Designing a minibinder against a chemotaxis protein from Alphaproteobacteria

Target sequence: MTLTPQTATNRIIRELCESETELDRTLARSASLLATIAQSRVDAGASFADGQVAIMRLVRSISSLTDARADLARTHGELRRIGEERADVILPHESTGSLEAIDSDLAAQAA

Starting binder sequence: SSSEEDEEISDEFMKEILKYAKKNAALFKEQIEEMEDLDDDDRESLAKVINLVFEAQKLAVKLEGKQAGNENAEEYAEEIEEEYDEVLEELRS

Folding the sequences together gives this model.
């Protein structure tokens, strides 16, 4: 079965939302890991210096994940903008263009 | 080595965590501005993630200060809390 424009658009939105969700889960788990490592160092009586490098690398990792999340949000916004722009472009052609093109774009937009 | 050396080492460590807390705050504010159509469920999910990130960073600073005997830890933790409060204010506006 061949994918329609509506089906392709729905797949893109689903995969984007799934990516945002998984990124948030990873970020939350990384934050929880940071808290666990910090507490374990105190509870285990580890020397002051032994865990600092690991904690700092995890802090940097959390910042990198936060940065990636910002870019994913920008991706979401750009895809929304493209969808709206296509609808706007087709409307001007209605005065001199084909109704067939308008119907095709409206079906894709509704998917 | 002296307790002053340990305090200097812990100060640099906590300053670095604060630096990343400020970077994260800026990044979260940018995300909130780009997600102006955020519904209530997405807003709540984002708030939970933001809270976990800042609480973990604050905890890391507080525990480091306790371990190293560094009294400045309370000031660093307070600055992290201020960054978190700014992000929450942005989320609510």

However plausible they look, the structures and binding effects described here are computed predictions, not measurements.

1. Problem: What does Leu63Ile/Glu64Lys, in the binder's second helix, do to the starting design? Solution: The variant scores far below the start, which remains the incumbent, or best design so far. Binder Glu64 forms a salt bridge with target Arg41, whereas Lys64 puts a positive charge beside it. Ile63 keeps contact with target Ala38 and Val42 but loses Gln39. Charge repulsion is a likely cause, though the two substitutions cannot be separated.

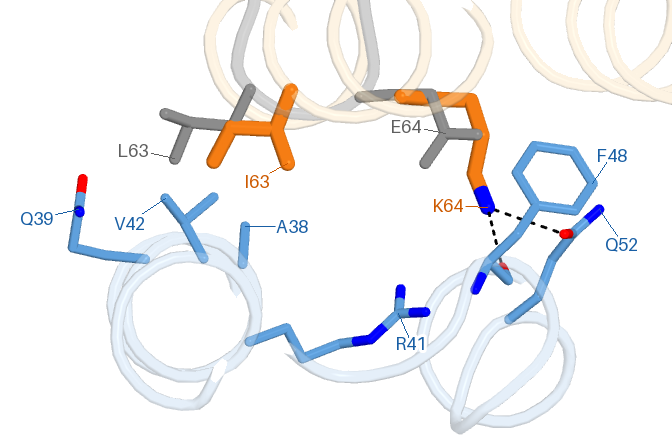
Leu63Ile/Glu64Lys, with old side chains in gray, new ones in orange, and target residues including Ala38, Arg41 and Gln52 in blue. Here and below, any dashes link polar atoms that lie close in one sampled model; the text counts only contacts that most of the models share.

2. Problem: How does Lys23Arg/Leu27Ser fare in the binder's first helix? Solution: It is predicted to boost binding and becomes the incumbent. Lys23 only grazes target Ser63, but Arg23 forms a salt bridge with target Asp67. Ser27 donates a hydrogen bond to that same aspartate, which leucine merely rests against. Both substitutions plausibly suit the charged group by giving it polar partners.

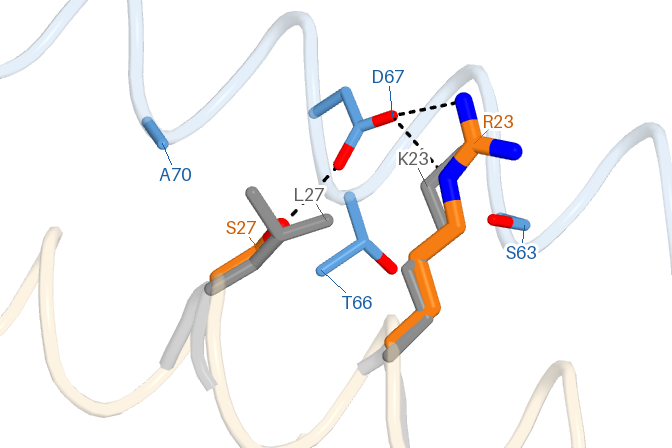
Lys23Arg/Leu27Ser beside target Ser63, Thr66, Asp67 and Ala70.

3. Problem: What follows from Glu16Pro/Leu52Ile, one substitution in each of those helices? Solution: Predicted binding is greatly diminished. The contacts do not explain it: position 16 still meets target Met56, and Ile52 keeps target Ala28 while adding Ala31. Proline lacks the backbone hydrogen that helical bonding needs, so it may disturb the first helix.

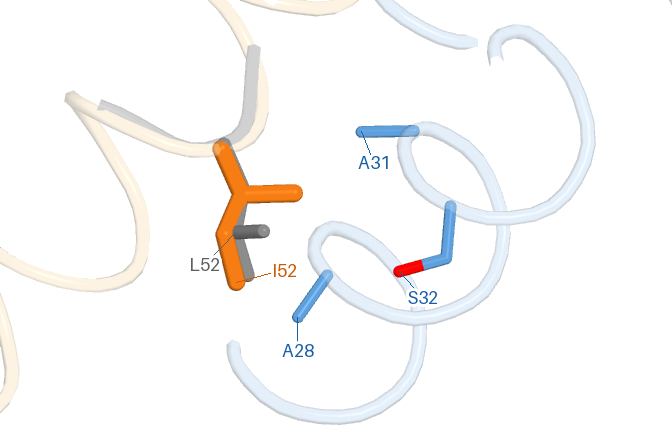
Leu52Ile with target Ala28, Ala31 and Ser32.

4. Problem: Where does the first-helix pair Phe28Tyr/Glu34Asp land? Solution: It scores far below the incumbent. Tyr28 keeps target Thr66 but loses the phenylalanine's contact with target Leu27. The shorter Asp34 forms a salt bridge with target Arg74 but no longer lies against Ala73. Binder Ser27 and Val53 also lose contacts, so looser packing may be responsible.

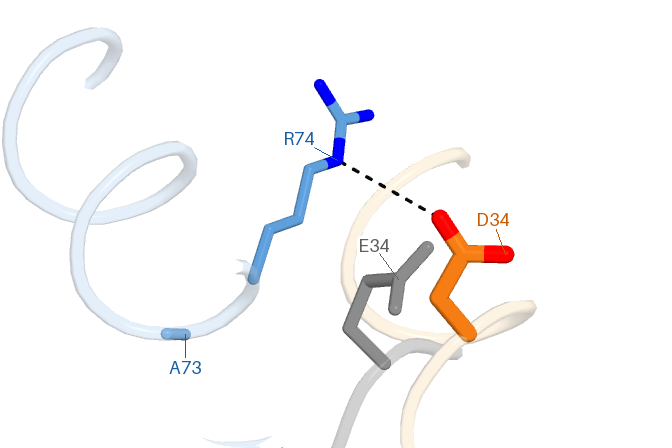
Glu34Asp next to target Ala73 and Arg74.

5. Problem: What happens with Ser27Leu/Glu36Asp, which restores a first-helix leucine and shortens a loop side chain? Solution: The pair is predicted to diminish binding. Binder Leu27 cannot hydrogen-bond to target Asp67 as serine does, and Asp36 loses the glutamate's salt bridge to target Arg80. Either missing polar link could account for the decline.

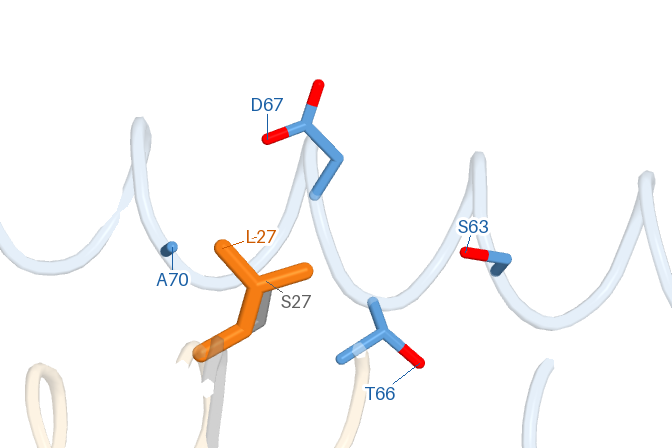
Ser27Leu facing target Ser63, Thr66, Asp67 and Ala70.

6. Problem: How does the design respond to Ser10Met/Phe28Thr in the first helix? Solution: The variant scores far below the incumbent. Met10 gives up the serine's contact with target Phe48. Thr28 only brushes target Thr66, whereas phenylalanine reaches both Thr66 and Leu27, and the binder shifts on the target. A small, branched threonine may fill this space poorly, although Met10 could share the blame.

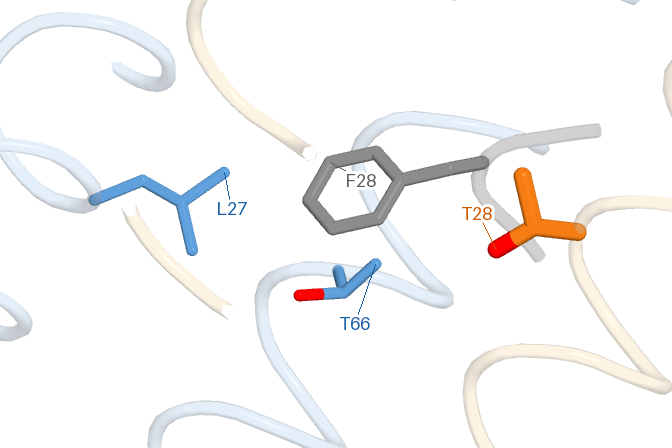
Phe28Thr with target Leu27 and Thr66.

7. Problem: What is the effect of Arg23Gln/Ser27Leu/Val53Ala, spanning both helices? Solution: Binding is predicted to diminish sharply. The variant cannot be placed reliably on the target, so only the old contacts offer clues. Arg23 and Ser27 are polar partners of target Asp67, and Val53 sits against target Leu27 and Ile62. The substitutions probably weaken a polar patch and a hydrophobic one together.

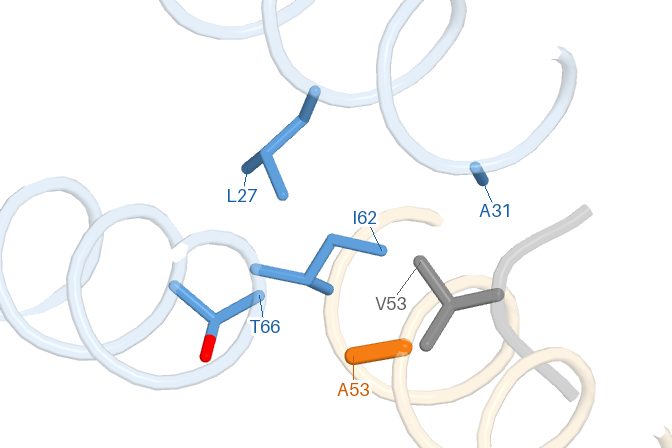
Val53Ala among target Leu27, Ala31, Ile62 and Thr66.

8. Problem: How does Met35Glu/Leu63Ser, in the loop and second helix, compare? Solution: It scores above the incumbent and takes its place. Met35 hardly reaches target Arg69, while Glu35 forms a salt bridge with it and touches Ala73. Binder Ser63 keeps target Ala38 but gives up Gln39 and Val42, and binder Leu59 now reaches Ala38 too. The new charge pair may outweigh the lost packing, or the smaller serine may itself help.

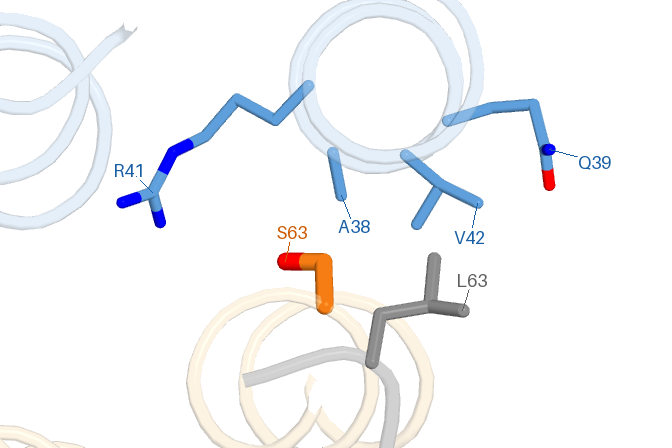
Leu63Ser opposite target Ala38, Gln39, Arg41 and Val42.

9. Problem: What comes of Gln31Arg/Asn51Ser, one in each helix? Solution: The variant scores far below the incumbent, and its position on the target is uncertain. Binder Gln31 hydrogen-bonds to target Arg69 and the backbone of Thr66, whereas Asn51 has no lasting target contact. Suspicion therefore falls on Arg31, which could break those bonds and bring a positive charge near target Arg69.

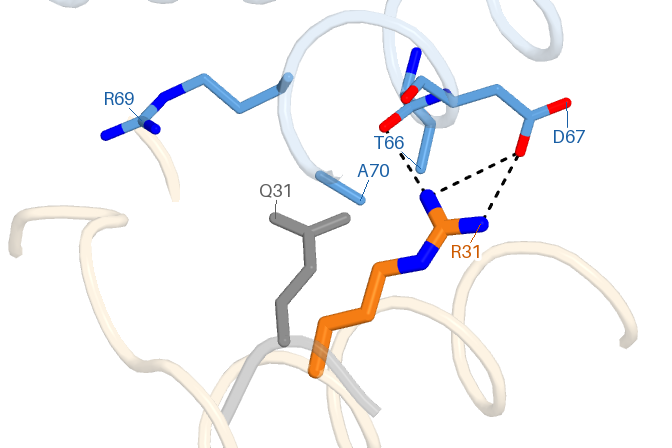
Gln31Arg with target Thr66, Asp67, Arg69 and Ala70.

10. Problem: What does Phe28Met/Asp37Gln do in the first helix and loop? Solution: Predicted binding is about the same, and the incumbent stays. Methionine lies against target Thr66 just as phenylalanine does, and neither residue at 37 engages the target steadily. Binder position 28 apparently does not need an aromatic ring.

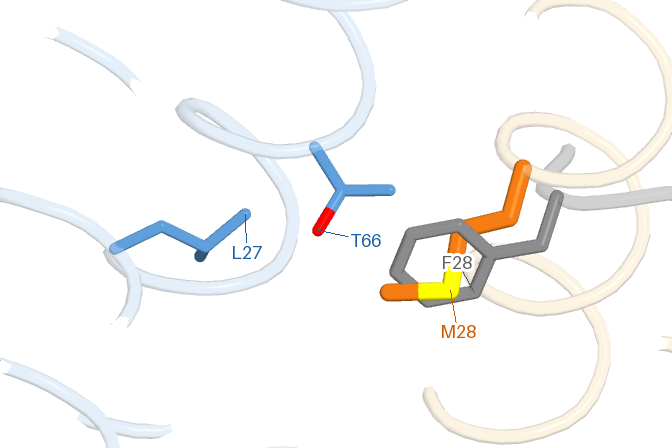
Phe28Met near target Leu27 and Thr66.

11. Problem: How does Phe13Gly/Leu52Val/Val53Trp, moving bulk from the first helix to the second, fare? Solution: It is predicted to diminish binding greatly. Gly13 loses nearly all the phenylalanine's packing against target Gln52, Ile55 and Met56, while binder Val52 keeps target Ala28. Trp53 retains target Ile62 and trades Leu27 for Ala31, Leu34 and Val59. Wider contact need not mean better fit: tryptophan may crowd the interface, and glycine may loosen its helix.

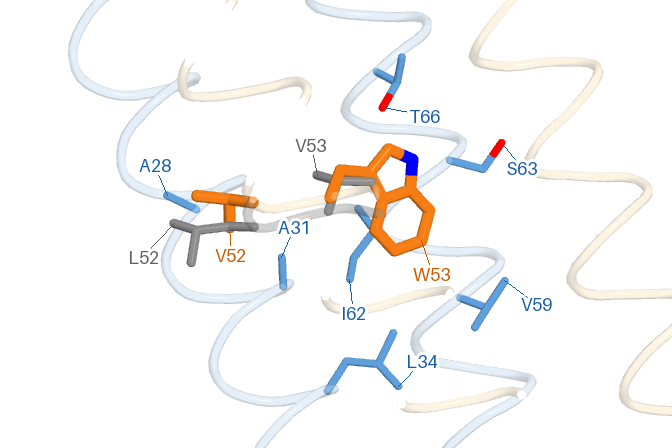
Leu52Val/Val53Trp amid target Ala28, Ala31, Leu34, Val59 and Ile62.

12. Problem: And Phe13Trp/Glu64Ala, which moves bulk in the opposite direction? Solution: This variant scores about level with the incumbent and is not kept. Trp13 stays on target Gln52 but exchanges Ile55 and Met56 for Phe48 and Ala49. Ala64 loses the salt bridge to target Arg41 and the hydrogen bond to Gln52. Either those links are dispensable or new packing, including that of binder Asp6, Ile9 and Ile17, compensates.

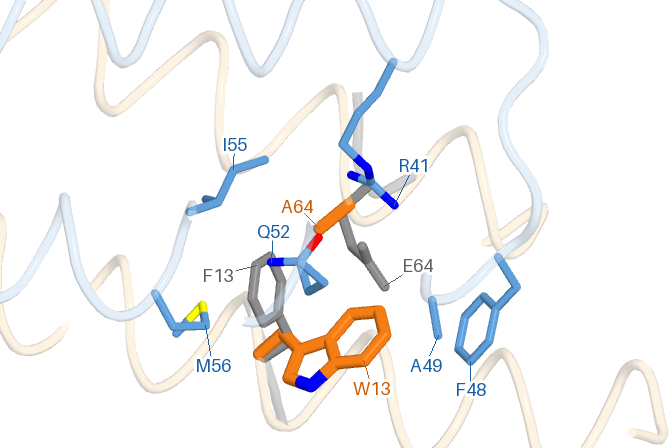
Phe13Trp/Glu64Ala with target Arg41, Phe48, Ala49, Gln52, Ile55 and Met56.

13. Problem: Where does Phe13Val/Phe28His, replacing two first-helix phenylalanines, leave the design? Solution: Predicted binding hardly moves, so the incumbent holds. Val13 loses target Ile55 but retains Gln52 and Met56, and His28 still meets target Thr66. Binder Asp6, Ile9 and Ser10 gain contact with target Phe48, perhaps offsetting the smaller side chain at 13.

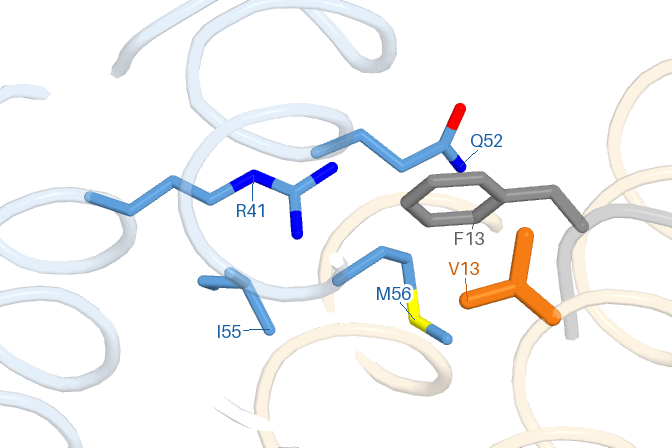
Phe13Val beside target Arg41, Gln52, Ile55 and Met56.

14. Problem: What results from Asn24Ile/Leu38Met/Gln67Leu, in the first helix, loop and second helix respectively? Solution: The trio is predicted to boost binding and is carried forward. Gln67 touches only target Arg41, while Leu67 also reaches Val42 and Phe48, hydrophobic neighbors that suit leucine. Ile24 stays against target Ser63 without the asparagine's hydrogen bond, and binder position 38 has no steady target contact either way. Leu67 seems the likeliest contributor, though it is not tested alone.

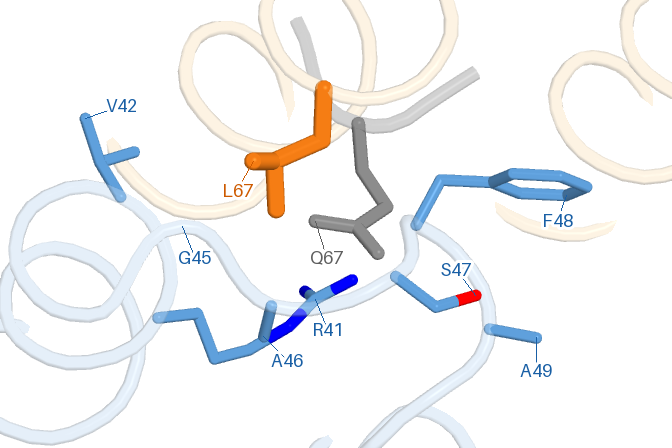
Gln67Leu with target residues including Arg41, Val42, Ala46 and Phe48.

15. Problem: How does Tyr20Arg/Leu46Tyr/Lys66Leu, across both helices, compare? Solution: It scores far below the incumbent, with no dependable model of the complex. Binder Tyr20 covers target Met56, Val59, Arg60 and Ser63, so arginine there might lose broad packing and repel Arg60. Binder Leu46 skims target Arg69 and Lys66 rests on target Val42, so their replacement could also matter.

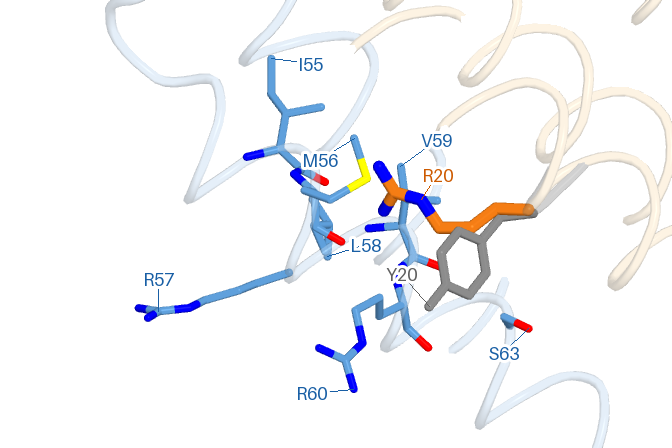
Tyr20Arg, with the variant laid onto the earlier design's pose, near target Met56, Val59, Arg60 and Ser63.

16. Problem: What happens with Arg23His/Gln31Asp/Ala56Asp, also across both helices? Solution: Predicted binding diminishes steeply, and no trustworthy placement emerges. Asp31 may be too short to preserve the glutamine's hydrogen bonds, and Asp56 would push a charge against nonpolar target Ala31, Leu34 and Ala35. Arg23 only grazes the target in this incumbent, making its replacement a weaker suspect.

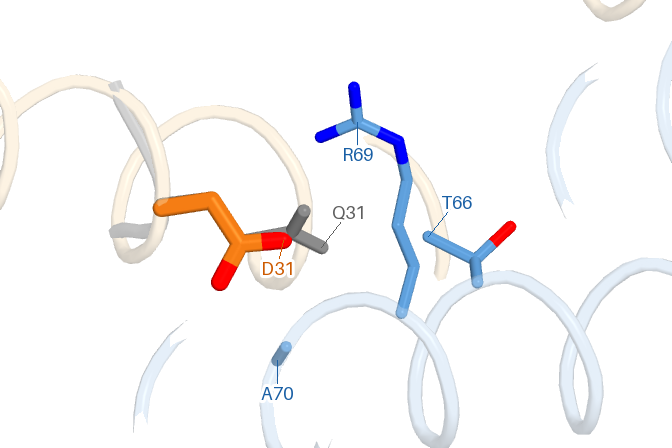
Gln31Asp, with the variant superimposed on the earlier design's pose, beside target Thr66, Arg69 and Ala70.

17. Problem: What is the effect of Asp6Lys/Ile9Gln/Glu64Asp, early in the first helix and late in the second? Solution: The variant roughly ties with the incumbent, which stays. Lys6 and Gln9 maintain contact with target Phe48, and Gln9 adds a hydrogen bond to target Gln52. Asp64 loses some packing but preserves the links to target Arg41 and Gln52, suggesting that either acid can serve.

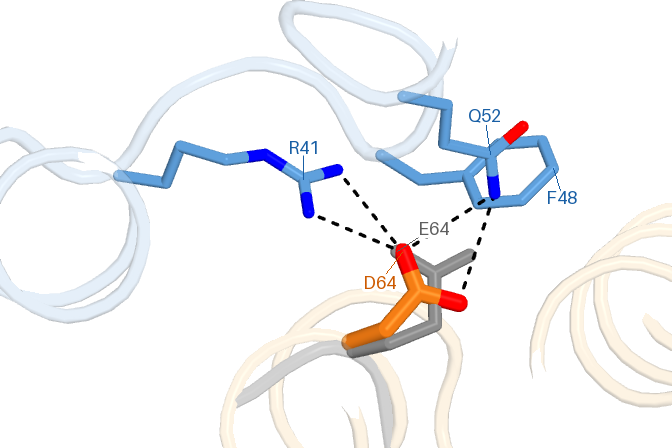
Glu64Asp with target Arg41, Phe48 and Gln52.

18. Problem: How does Phe28Tyr/Glu34Lys/Leu52Met, involving both helices, turn out? Solution: Predicted binding is essentially unchanged, and the variant is not adopted. Tyr28 and Met52 keep their respective target partners, Thr66 and Ala28. Lys34 replaces the salt bridge to target Arg74 with packing against Ala73 and Arg74. Binder Gln31 loses its hydrogen bonds, and binder Glu35 nears the like-charged target Glu20. The contacts do not explain why this costs so little.

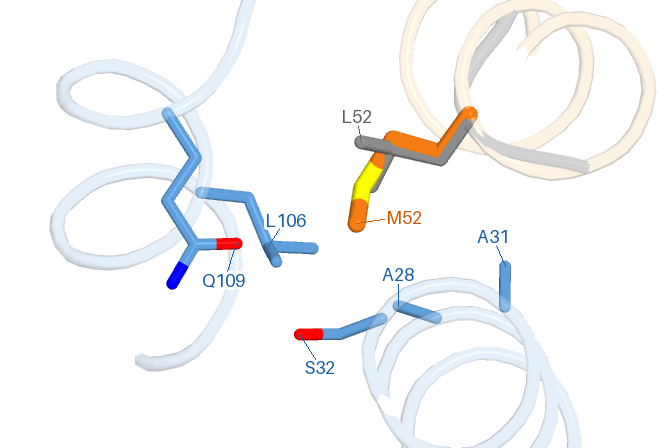
Leu52Met, with the old binder laid onto the new pose, alongside target residues including Ala28, Ala31 and Ser32.

The best design is variant 14, which scores far above the start and has a confidently predicted interface. It carries Lys23Arg/Asn24Ile/Leu27Ser/Met35Glu/Leu38Met/Leu63Ser/Gln67Leu.

Final binder sequence: SSSEEDEEISDEFMKEILKYAKRIAASFKEQIEEEEDMDDDDRESLAKVINLVFEAQKLAVKSEGKLAGNENAEEYAEEIEEEYDEVLEELRS

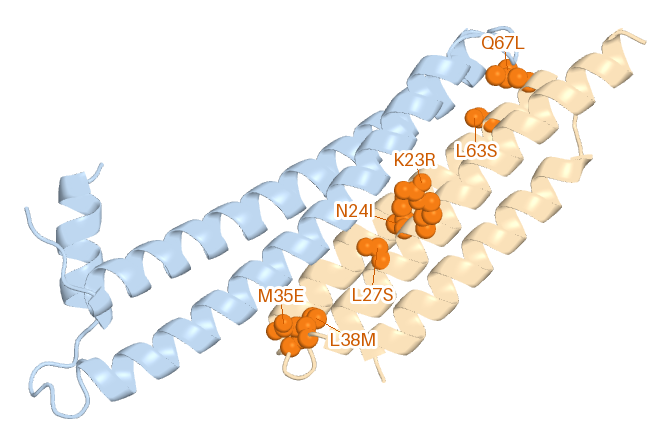
The whole final complex, with the target in pale blue, the binder in pale orange and side chains that differ from the start as orange spheres.

The predictions favor two binder helices with a largely hydrophobic center. On the first, Phe13 and Tyr20 cover the region around target Met56 and Val59. On the second, Val49, Leu52, Val53, Ala56 and Leu59 meet the target's nonpolar face from Leu27 to Ala38, along with Ile62. Leucine at binder 67 extends this packing to target Val42 and Phe48. In the combinations tried, binder position 13 accepts tryptophan or valine, and position 28 accepts methionine or histidine, with mixed results for tyrosine.

Around that center, the predictions favor complementary polar groups: Ser27 for target Asp67, Gln31 for target Thr66 and Arg69, and an acid at 64 for target Arg41, although alanine is tolerated there alongside Trp13. Binder Arg23 and Glu35 arrive in improved variants, but their salt bridges do not persist in the final model, and the charge at binder 34 appears negotiable.

The predictions disfavor variants that put proline or glycine in the first helix, positive charges at binder 20, 31 or 64 beside target arginines, threonine at 28, an acid at 56, or a much smaller or larger residue at 53. Because every variant combines substitutions, each of these single-position preferences remains an inference.